# Reading a Charge-Striped Surface: An Antibody Against Small, Acid-Soluble Spore Protein H

Some protein surfaces offer a binder a broad greasy patch. This one offers a patchwork. The target is small, acid-soluble spore protein H from Eubacteriales, and an antibody has to settle on a site where acids and bases sit side by side, with only a few hydrophobic footholds between them.

Target sequence: MDAARAQQIIESDQVIEVLHEGSPVWIEKVMDNNMAHVSYIHTKEEKDVPLYMLVEKELPKNFH

Starting antibody, heavy-chain then light-chain variable domain: VH: QVQLQESGPGLVQPSQSLSITCTVSGFSLNYDDVHWVRQSPGKGLEWLGVIFASGNPRYNAAFISRLSISKDNSKSQVFFKMNSLQTNDTAIYFCVRAVEGEGGFGYWGQGTLVTVSA VL: DVLMTQTPLSLPVSLGDQASISCRSSQTLQLSSGVNLLEWYLQKPGQSPKLLIYKASDRASGVPDRFSGSGSGTDFTLKISRVEAADLGVYYCFQSYSKPYTFGGGTKLEIK

Backbone model:
């Protein structure tokens, strides 16, 4: 994803789940150089990762 | 060390506006969000809104018509403004920050008491 | 809005007793990952609230292991083994599942 989408995810009213290498993460903050600081939901490990490596867990946007 | 401190007017008359300044240290408003919470006898603890690192605010819908949150990153200050105060807006107002990795509000200001009285 | 209901409203105990506080949400707080976005705070008189538990069961830094959180979905419990004087105050549950974020009404832990 890009920086603008990552920031939209952080700001969303509903939790949008994100994966890094198949593992669920929180996007804690968007950083410089197309990086994000993430925390792994299940382990509390924190890491700086490239934004292009982050994948949204897709939900149908046309449903209410 | 992360610190937040609220500074408010103490006493406000009904129908007037409330302005509170949250001064922060030990972290940057460029990268971290600041939330606002109040505590009142009638409603207990209420989440009022947030100003994101991006500068975008988000408000509790119950307050959206009269609440404005802004900031100045270079001064390390967050500004809370609420219009049309009533006596049931009497509360302690807090600015707060989450702890990274935990997601909970681990950093609270000491709070500022605002009394709305004629 | 997610309604958070705490019981009891007041919990009188003797020092050394176990205490148990219930929190129920009006909708699930559980993500598809299995994580529950439920927190517990303690507020002592004259102080700001302090984070005790996040993700329903994880203790915040510096919180002693006599505090334990459990539950999932809509039903959650905070347990305090061997209550000490420092544990007295008002306990609040809190959800960060959806905005607006909401608190429970509080449970006052007090001496008999």
């Amino acid at each position: 994803m890009d920086a603008a989408r990552a920031q939209q995810i952080i700001e969303s009213d509903q939790v949008i789940e994100v994966l890094h290498e198949g593992s669920p993460v929180w996007i804690e903050k968007v950083m410089d150089n197309n990086m994000a600081h993430v925390s792994y939901i299940h382990t509390k490990e924190e890491k700086d990762v490239p934004l292009y490596m982050l994948v949204e867990k897709e939900l149908p946007k046309n449903f209410h | 060390q992360v610190q937040l401190q609220e500074s408010g007017p103490g006493l406000v008359q009904p129908s007037q506006s409330l302005s509170i300044t949250c001064t922060v240290s030990g972290f940057s408003l460029n990268y971290d969000d600041v939330h606002w919470v109040r505590q009142s006898p009638g409603k207990g603890l209420e989440w009022l809104g947030v100003i994101f690192a991006s500068g975008n605010p988000r408000y509790n819908a119950a307050f959206i018509s009269r609440l404005s949150i802004s900031k100045d990153n270079s001064k390390s200050q967050v500004f809370f403004k609420m219009n049309s105060l009533q006596t049931n807006d009497t509360a302690i107002y807090f600015c707060v920050r989450a702890v990274e990795g935990e997601g909970g509000f681990g950093y609270w200001g000491q709070g500022t008491l605002v009394t709305v009285s004629a | 809005d997610v309604l958070m209901t705490q019981t009891p409203l007041s919990l009188p105990v003797s020092l050394g007793d176990q205490a148990s506080i219930s929190c129920r949400s009006s909708q699930t707080l559980q993500l598809s990952s299995g994580v529950n976005l439920l927190e517990w705070y303690l507020q002592k008189p004259g102080q700001s609230p302090k984070l005790l538990i996040y993700k329903a069961s994880d203790r915040a830094s510096g919180v002693p292991d006599r505090f334990s959180g459990s539950g999932s979905g809509t039903d959650f419990t905070l347990k305090i083994s061997r209550v000490e004087a420092a544990d007295l105050g008002v306990y609040y549950c809190f959800q960060s599942y959806s905005k607006p974020y909401t608190f429970g009404g509080g449970t006052k832990l007090e001496i008999k």

Residues are numbered sequentially along each chain. On the target, Glu11, Asp13, Glu17, Glu28 and Glu46 bring negative charge, while Lys29, Lys44 and Lys57 bring positive charge. Ile10, Val15, Trp26 and Ile41 supply the grease. A side chain that suits one of these residues may clash with its neighbor.

The starting antibody covers the site with both chains. Heavy-chain Asp32 and Glu100 form salt bridges with target Lys29, though Glu100 also sits near target Glu46, a like charge. Heavy-chain Phe52 rests against Ile10 and Glu11, and Arg58 pairs with Asp13. On the light chain, Leu31 covers Val15 and Trp26, while Ser32 and Ser33 hydrogen-bond to Glu17.

The structures and the verdicts on binding are all computer predictions; no experiment stands behind them. Each round changes one or two residues of the running best, the most favored design so far.

## Round 1: heavy-chain Asp32→Tyr and light-chain Leu31→Asn

This pair made the antibody much less likely to bind, by the model. Heavy-chain Asp32, in CDR-H1, had paired with target Lys29; Tyr carries no charge to replace that salt bridge. Light-chain Leu31, in CDR-L1, had covered Val15 and Trp26, where Asn is more polar. The model found no dependable placement for the double mutant, so its new contacts can't be read, nor the blame divided. The starting design remained the running best.

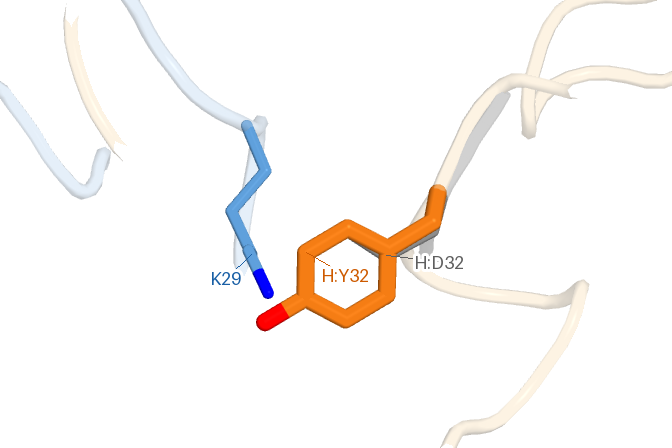
Heavy-chain Asp32→Tyr beside target Lys29, with the variant laid onto the earlier pose; the old side chain is gray, the new one orange and the target's residues blue. Dashes in these pictures mark polar contacts in a single prediction; some don't hold up in repeat predictions, and the text doesn't count them.

## Round 2: heavy-chain Asp33→Arg and heavy-chain Glu100→Thr

With these two mutations the antibody was more likely to bind, by the model. Asp33, in CDR-H1, had made only slight contact with target Ile10; Arg33 hydrogen-bonded to the backbone of Glu28. In CDR-H3, Glu100 gave up its salt bridge with Lys29, and Thr100 hydrogen-bonded to Glu28 and Ser39 instead. A likely reason is that the pair removed two negative charges from a neighborhood containing Glu28 and Glu46. Which mutation mattered more is unknown. Both were carried forward.

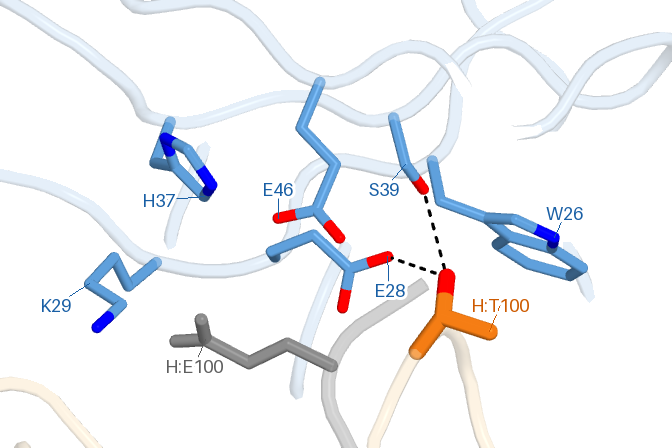
Heavy-chain Glu100→Thr among target residues Trp26, Glu28, Lys29, His37, Ser39 and Glu46.

## Round 3: heavy-chain Phe52→Arg and light-chain Ser33→Phe

The model rated this version much less likely to bind. Phe52, in CDR-H2, had lain against target Ile10 and Glu11; Arg swaps an aromatic ring for a charged chain. Ser33, in CDR-L1, had sat against Pro24, and Phe is far bulkier. Losing the fit at either place could be responsible, but the predicted complex was too uncertain to show which. The running best kept Phe52 and Ser33.

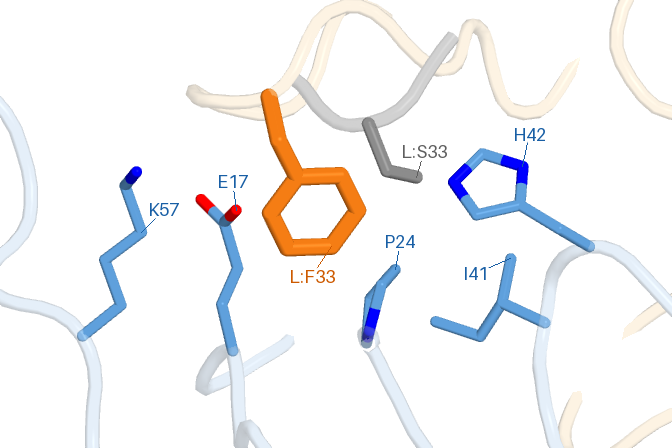
Light-chain Ser33→Phe near target residues Glu17, Pro24, Ile41, His42 and Lys57.

## Round 4: light-chain Leu31→Asn and light-chain Leu37→Tyr

Here the antibody came out less likely to bind, by the model. Both residues belong to CDR-L1. Asn31 left Val15 and Trp26 and rested on Glu17, while Tyr37 extended its coverage from Trp26 to Val15 as well. The new ring therefore took over some of the lost hydrophobic contact, but apparently not enough to compensate. Heavy-chain Arg58 also lost a hydrogen bond to the backbone of Glu11. Neither mutation was kept.

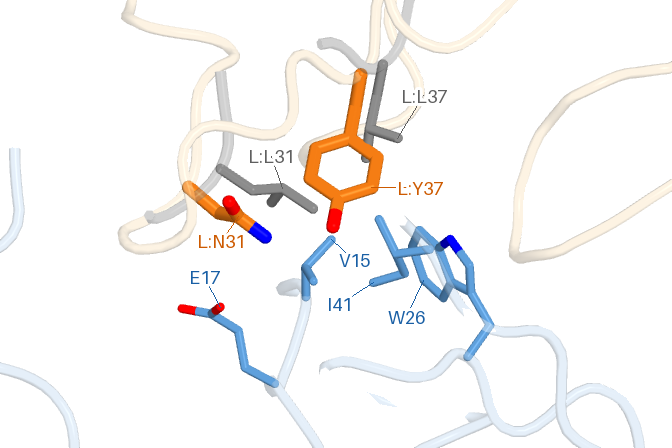
Light-chain Leu31→Asn and Leu37→Tyr around target residues Val15, Glu17, Trp26 and Ile41.

## Round 5: heavy-chain Ala53→Phe and heavy-chain Arg97→Asp

The prediction turned sharply down: much less likely to bind. Ala53, in CDR-H2, had only grazed Gln7, whereas Phe53 pressed on Gln7, Ile10 and Lys29. Arg97, in CDR-H3, had sat near the like-charged Lys29, and Asp97 made no steady contact. Elsewhere, heavy-chain Asp32 lost its salt bridge with Lys29 and Glu102 came away from Trp26. The bulk of Phe53 may have disturbed neighboring contacts, though the Asp97 mutation could also have contributed. The running best was unchanged.

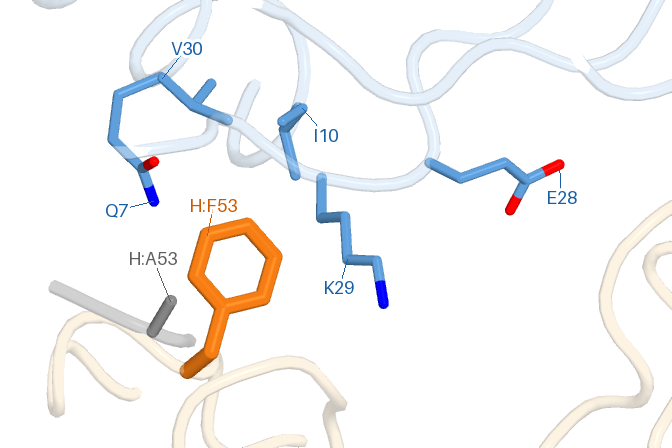
Heavy-chain Ala53→Phe near target residues Gln7, Ile10, Glu28, Lys29 and Val30.

## Round 6: heavy-chain Phe52→Met and heavy-chain Arg58→Tyr

These CDR-H2 mutations left the antibody much less likely to bind, by the model. Met52 still touched Glu11 but no longer covered Ile10. Tyr58 contacted Glu11 and hydrogen-bonded to it, yet could not replace Arg58's salt bridge with Asp13. The loss of that charge pair is a plausible contributor, as is the loss of the aromatic ring at position 52. Phe52 and Arg58 stayed in the running best.

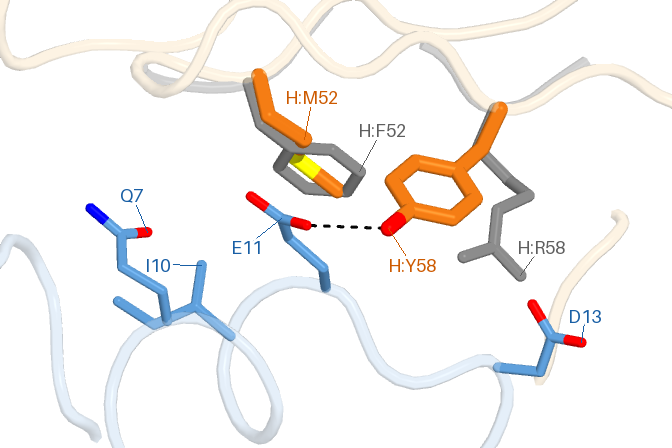
Heavy-chain Phe52→Met and Arg58→Tyr facing target residues Gln7, Ile10, Glu11 and Asp13.

## Round 7: heavy-chain Tyr31→Lys and light-chain Ser98→Asn

By the model, this combination was much less likely to bind. Tyr31, in CDR-H1, had lain on target Lys29 and hydrogen-bonded to target Asp32. Lys31 only grazed Lys29, and repulsion between the two positive charges may help explain that. In CDR-L3, Asn98 made slight contact with Asp13 and Gln14, little different from Ser98. The light-chain contacts explain little, but the two effects were not separated. Both mutations were dropped.

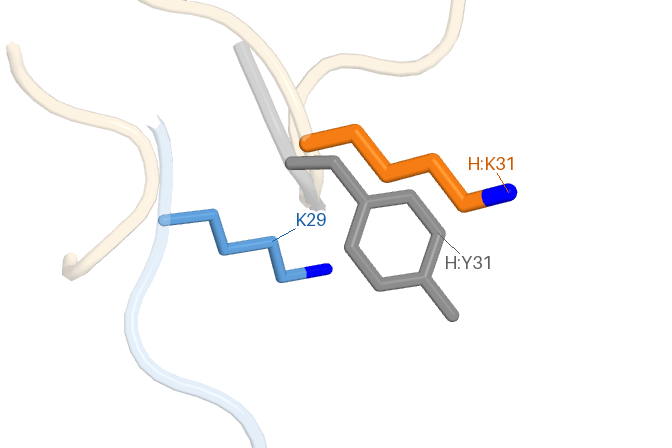
Heavy-chain Tyr31→Lys beside target Lys29, with the old binder laid onto the new pose.

## Round 8: light-chain Leu31→Asp

Tested alone, this mutation made the antibody much less likely to bind, by the model. Leu31 had been covering target Val15 and Trp26. Asp brings a negative charge to that greasy spot, with Glu17 close by, so both lost hydrophobic contact and charge repulsion are reasonable suspects. No trustworthy arrangement emerged for the mutant. Leu31 held its place in the running best.

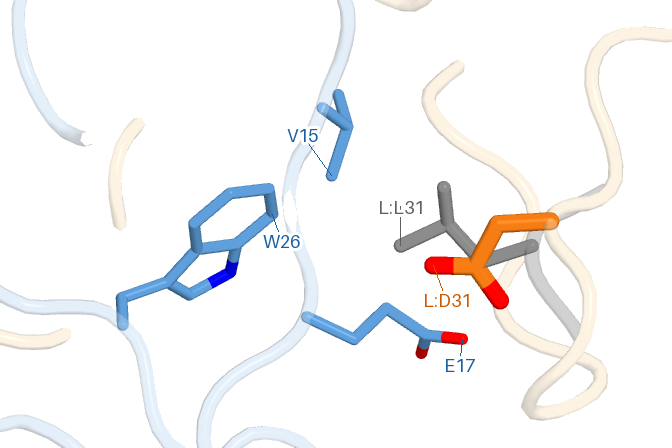
Light-chain Leu31→Asp near target residues Val15, Glu17 and Trp26, with the variant laid onto the earlier pose.

## Round 9: heavy-chain Arg33→Ser

Another single mutation, and the model again judged the antibody much less likely to bind. Arg33 had hydrogen-bonded to the backbone of target Glu28. Ser is shorter and uncharged, so it probably cannot reach the same partner or offer the same positive charge. The mutant's own placement was too uncertain to check this directly. Arg33 remained in the running best.

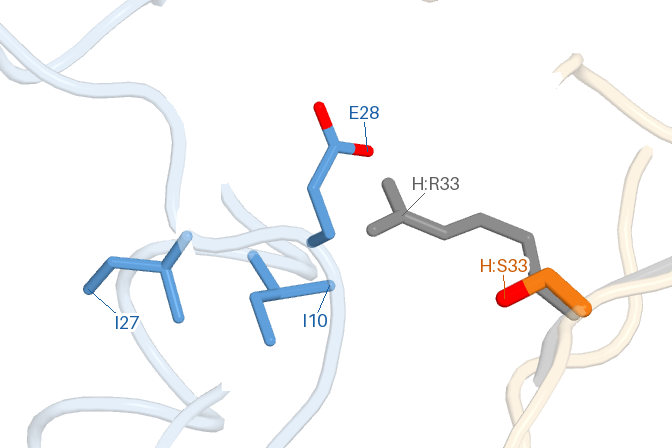
Heavy-chain Arg33→Ser near target residues Ile10, Ile27 and Glu28, with the variant laid onto the earlier pose.

## Round 10: heavy-chain Asp32→Tyr and heavy-chain Ser54→Gln

This pair was much less likely to bind, by the model. Tyr32 again removed the negative charge that had paired with target Lys29. In CDR-H2, Ser54 had hydrogen-bonded to Glu11; Gln is also polar but longer. The loss of the salt bridge may have hurt, but the predicted complex gave no reliable view of either new side chain. The running best kept Asp32 and Ser54.

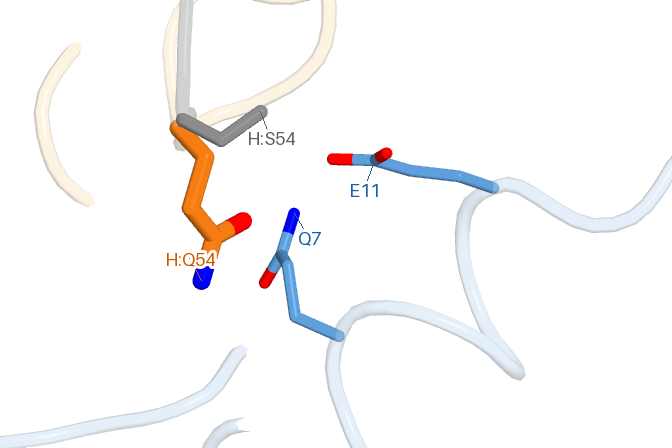
Heavy-chain Ser54→Gln near target residues Gln7 and Glu11, with the variant laid onto the earlier pose.

## Round 11: light-chain Val35→Tyr and light-chain Arg59→Ala

The model called this about even: the antibody was roughly as likely to bind as before. Tyr35, in CDR-L1, kept Val35's contact with target Ile41 and added His42. In CDR-L2, Ala59 lost a backbone hydrogen bond to Lys44. The extra contact may have offset the loss, or neither may matter much. With no predicted gain, the running best stayed as it was.

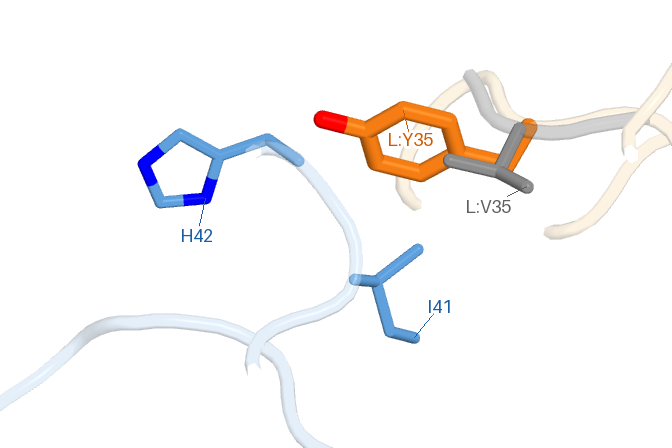
Light-chain Val35→Tyr beside target residues Ile41 and His42.

## Round 12: light-chain Lys55→Ser and light-chain Tyr97→Val

Together, these mutations made the antibody more likely to bind, by the model. Lys55, in CDR-L2, had hydrogen-bonded to the backbone of target Ile41, while Ser55 only grazed Lys44. Removing a positive charge near Lys44 may have helped: light-chain Asp58 now formed a salt bridge with Lys44, and Tyr54 rested on it. In CDR-L3, Val97 made slight contact with Asp13, Gln14 and Val15. The mutations were not separated, and both joined the running best.

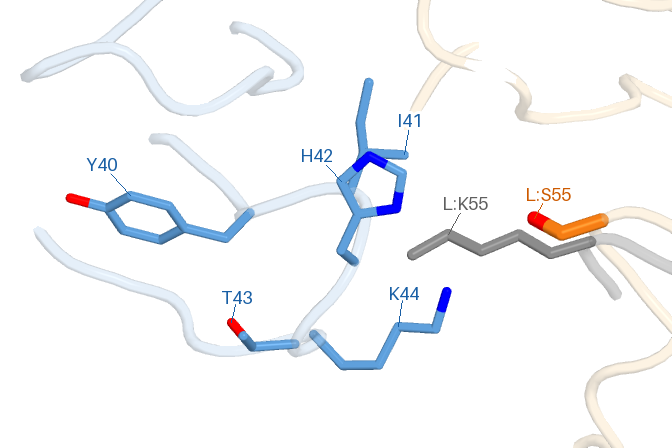
Light-chain Lys55→Ser near target residues Tyr40, Ile41, His42, Thr43 and Lys44.

## Round 13: light-chain Ser33→Asn

This single mutation left the antibody less likely to bind, by the model. Ser33 had hydrogen-bonded to target Glu17 through both its backbone and its side chain, and had touched Pro24. Asn33 rested on Glu17 but lost those hydrogen bonds and the proline contact. Because Asn is also polar, its larger size is the likelier problem. Ser33 stayed.

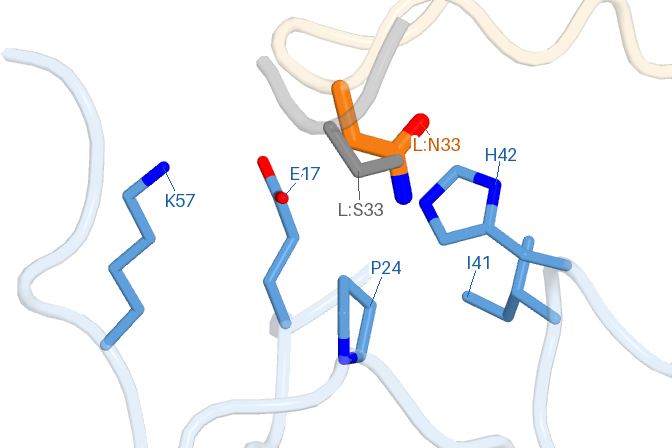
Light-chain Ser33→Asn around target residues Glu17, Pro24, Ile41, His42 and Lys57.

## Round 14: heavy-chain Tyr31→Phe and heavy-chain Ser54→Glu

The modelled antibody was less likely to bind with this pair. Phe31 kept the contact with target Lys29 but, lacking a hydroxyl, lost the hydrogen bond to target Asp32. Glu54 gained a salt bridge with Lys29 and contact with Gln7, yet sat near the like-charged Glu11. That repulsion may have offset the gains, though Phe31 could share responsibility. The running best did not change.

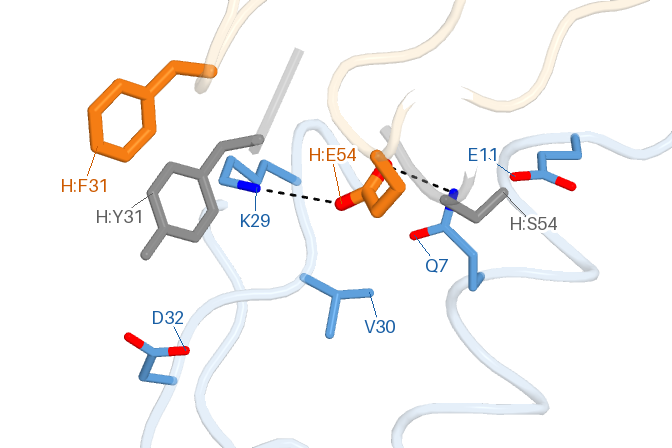
Heavy-chain Tyr31→Phe and Ser54→Glu near target residues Gln7, Glu11, Lys29, Val30 and Asp32.

## Round 15: heavy-chain Arg33→Lys and heavy-chain Phe52→Tyr

There was essentially no change in how likely the antibody was to bind, by the model. Lys33 lost Arg33's hydrogen bond to the backbone of Glu28 and only grazed Ile10, but kept the positive charge. Tyr52 kept both the aromatic ring and the contacts with Ile10 and Glu11. Those shared properties may be why the pair was tolerated. Arg33 and Phe52 remained in the running best.

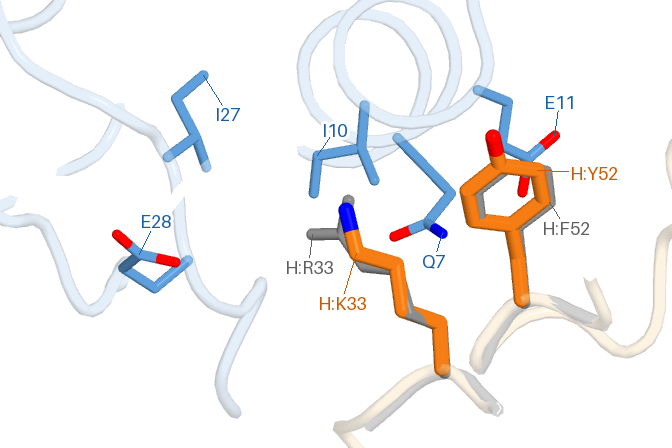
Heavy-chain Phe52→Tyr and Arg33→Lys near target residues Gln7, Ile10, Glu11, Ile27 and Glu28.

## Round 16: heavy-chain Tyr31→Ile and light-chain Ser98→Arg

By the model, these mutations made binding less likely. Ile31 still touched target Lys29 but lost Tyr31's hydrogen bond to target Asp32. Arg98 gained contact and a hydrogen bond with Gln14. Meanwhile, heavy-chain Thr100 lost its hydrogen bonds to Glu28 and Ser39. Losing Tyr31's ring and hydroxyl may have outweighed the gain at Gln14, but the pair leaves that open. Neither mutation was carried forward.

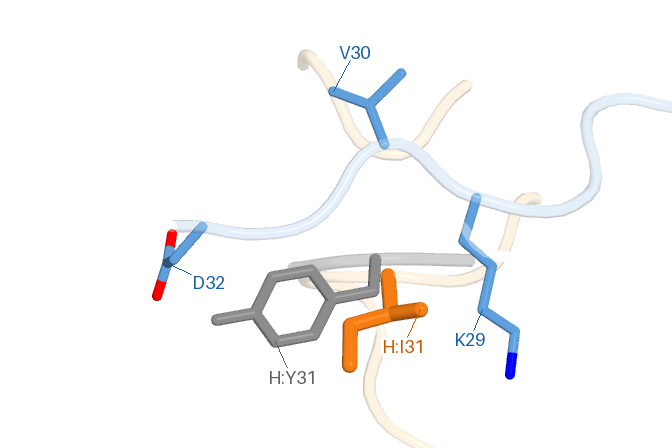
Heavy-chain Tyr31→Ile near target residues Lys29, Val30 and Asp32.

## Round 17: heavy-chain Asp32→Lys

This single charge reversal made the antibody more likely to bind, by the model. Asp32 had paired with target Lys29; Lys32 instead formed salt bridges with target Glu28 and Glu46. Matching a positive side chain to two acids is the likely advantage. Nearby, heavy-chain Asn30 gained hydrogen bonds to Lys29, and Tyr31 moved onto His37 while giving up its contacts with target Asp32. Lys32 entered the running best.

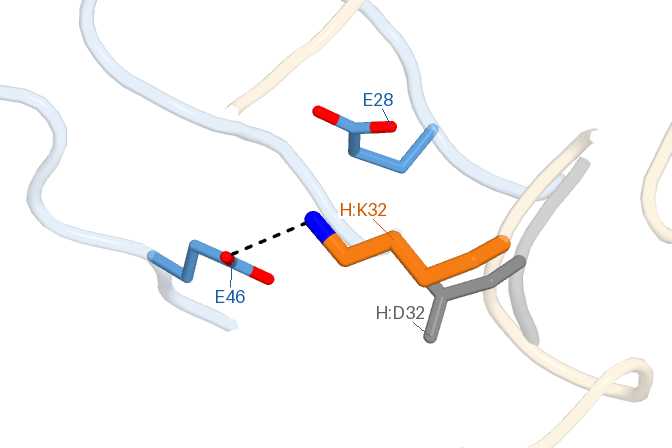
Heavy-chain Asp32→Lys near target residues Glu28 and Glu46, with the old binder laid onto the new pose.

## Round 18: heavy-chain Ala53→Leu and heavy-chain Gly101→Ser

The model found this version much less likely to bind. Leu53 still rested on target Lys29, as Ala53 had. Ser101 kept Gly101's backbone hydrogen bond to Glu28 and added a side-chain one, plus contact with Trp26. Yet Lys32 lost its salt bridge with Glu28, and Tyr31 left His37. The local gains don't explain the large drop; added bulk at either position may have disturbed the loops. Both mutations were rejected.

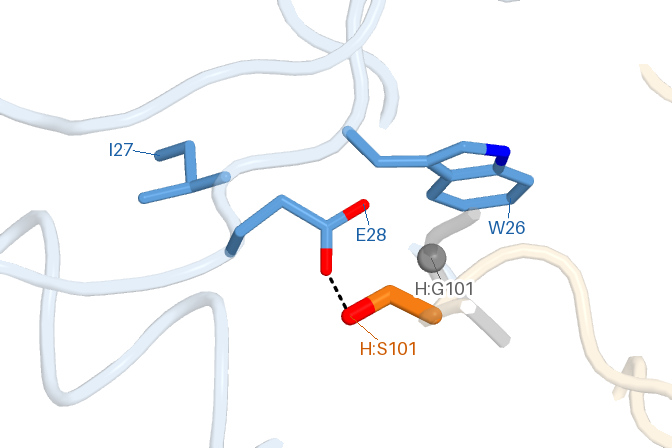
Heavy-chain Gly101→Ser near target residues Trp26, Ile27 and Glu28.

## The design that came out on top

The overall best is the design from round 17. It carries heavy-chain Asp32→Lys, Asp33→Arg and Glu100→Thr, with light-chain Lys55→Ser and Tyr97→Val. By the model, it is much more likely to bind than the starting antibody.

Final antibody, heavy-chain then light-chain variable domain: VH: QVQLQESGPGLVQPSQSLSITCTVSGFSLNYKRVHWVRQSPGKGLEWLGVIFASGNPRYNAAFISRLSISKDNSKSQVFFKMNSLQTNDTAIYFCVRAVTGEGGFGYWGQGTLVTVSA VL: DVLMTQTPLSLPVSLGDQASISCRSSQTLQLSSGVNLLEWYLQKPGQSPKLLIYSASDRASGVPDRFSGSGSGTDFTLKISRVEAADLGVYYCFQSVSKPYTFGGGTKLEIK

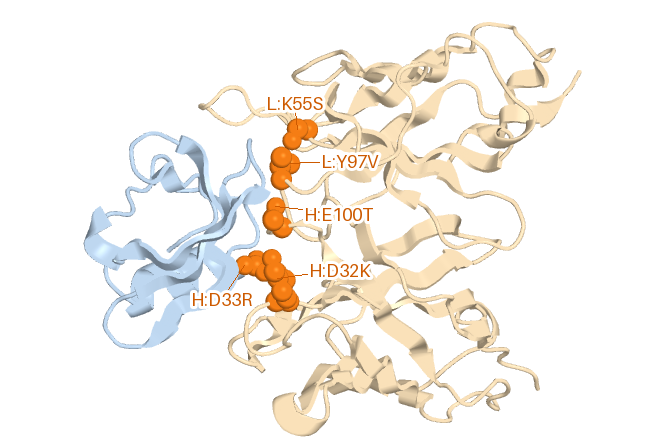
The whole final complex, with the target pale blue, the binder pale orange and the side chains that differ from the start shown as orange spheres.

## What this target wants from a binder

The predictions favor positive charge from CDR-H1 near target Glu28 and Glu46. Lys32 has the clearest support, having been tested alone. At heavy-chain position 33, Arg is favored over Ser, and Lys was tolerated alongside Tyr52. Thr at position 100 suits the final design, but its benefit was never separated from that of Arg33.

CDR-H2 appears to need an aromatic side chain at position 52, against target Ile10 and Glu11: Phe and Tyr held up, while versions with Arg or Met fared much worse, each with a partner mutation. Arg58 is worth keeping for its salt bridge with Asp13. Small residues look safest at positions 53 and 54, though every test there was paired. Tyr31 also merits caution: all three replacements came in losing pairs.

On the light chain, Leu31 should stay greasy to cover Val15, and Asp there was strongly disfavored on its own. Ser33 should stay small and polar beside Glu17; even Asn was predicted to be worse. Ser55 and Val97 are favored as a pair, with individual credit unresolved.

The broader lesson is to match charge locally and to judge a new contact by what it costs its neighbors. Several disfavored variants gained contacts of their own while losing others nearby.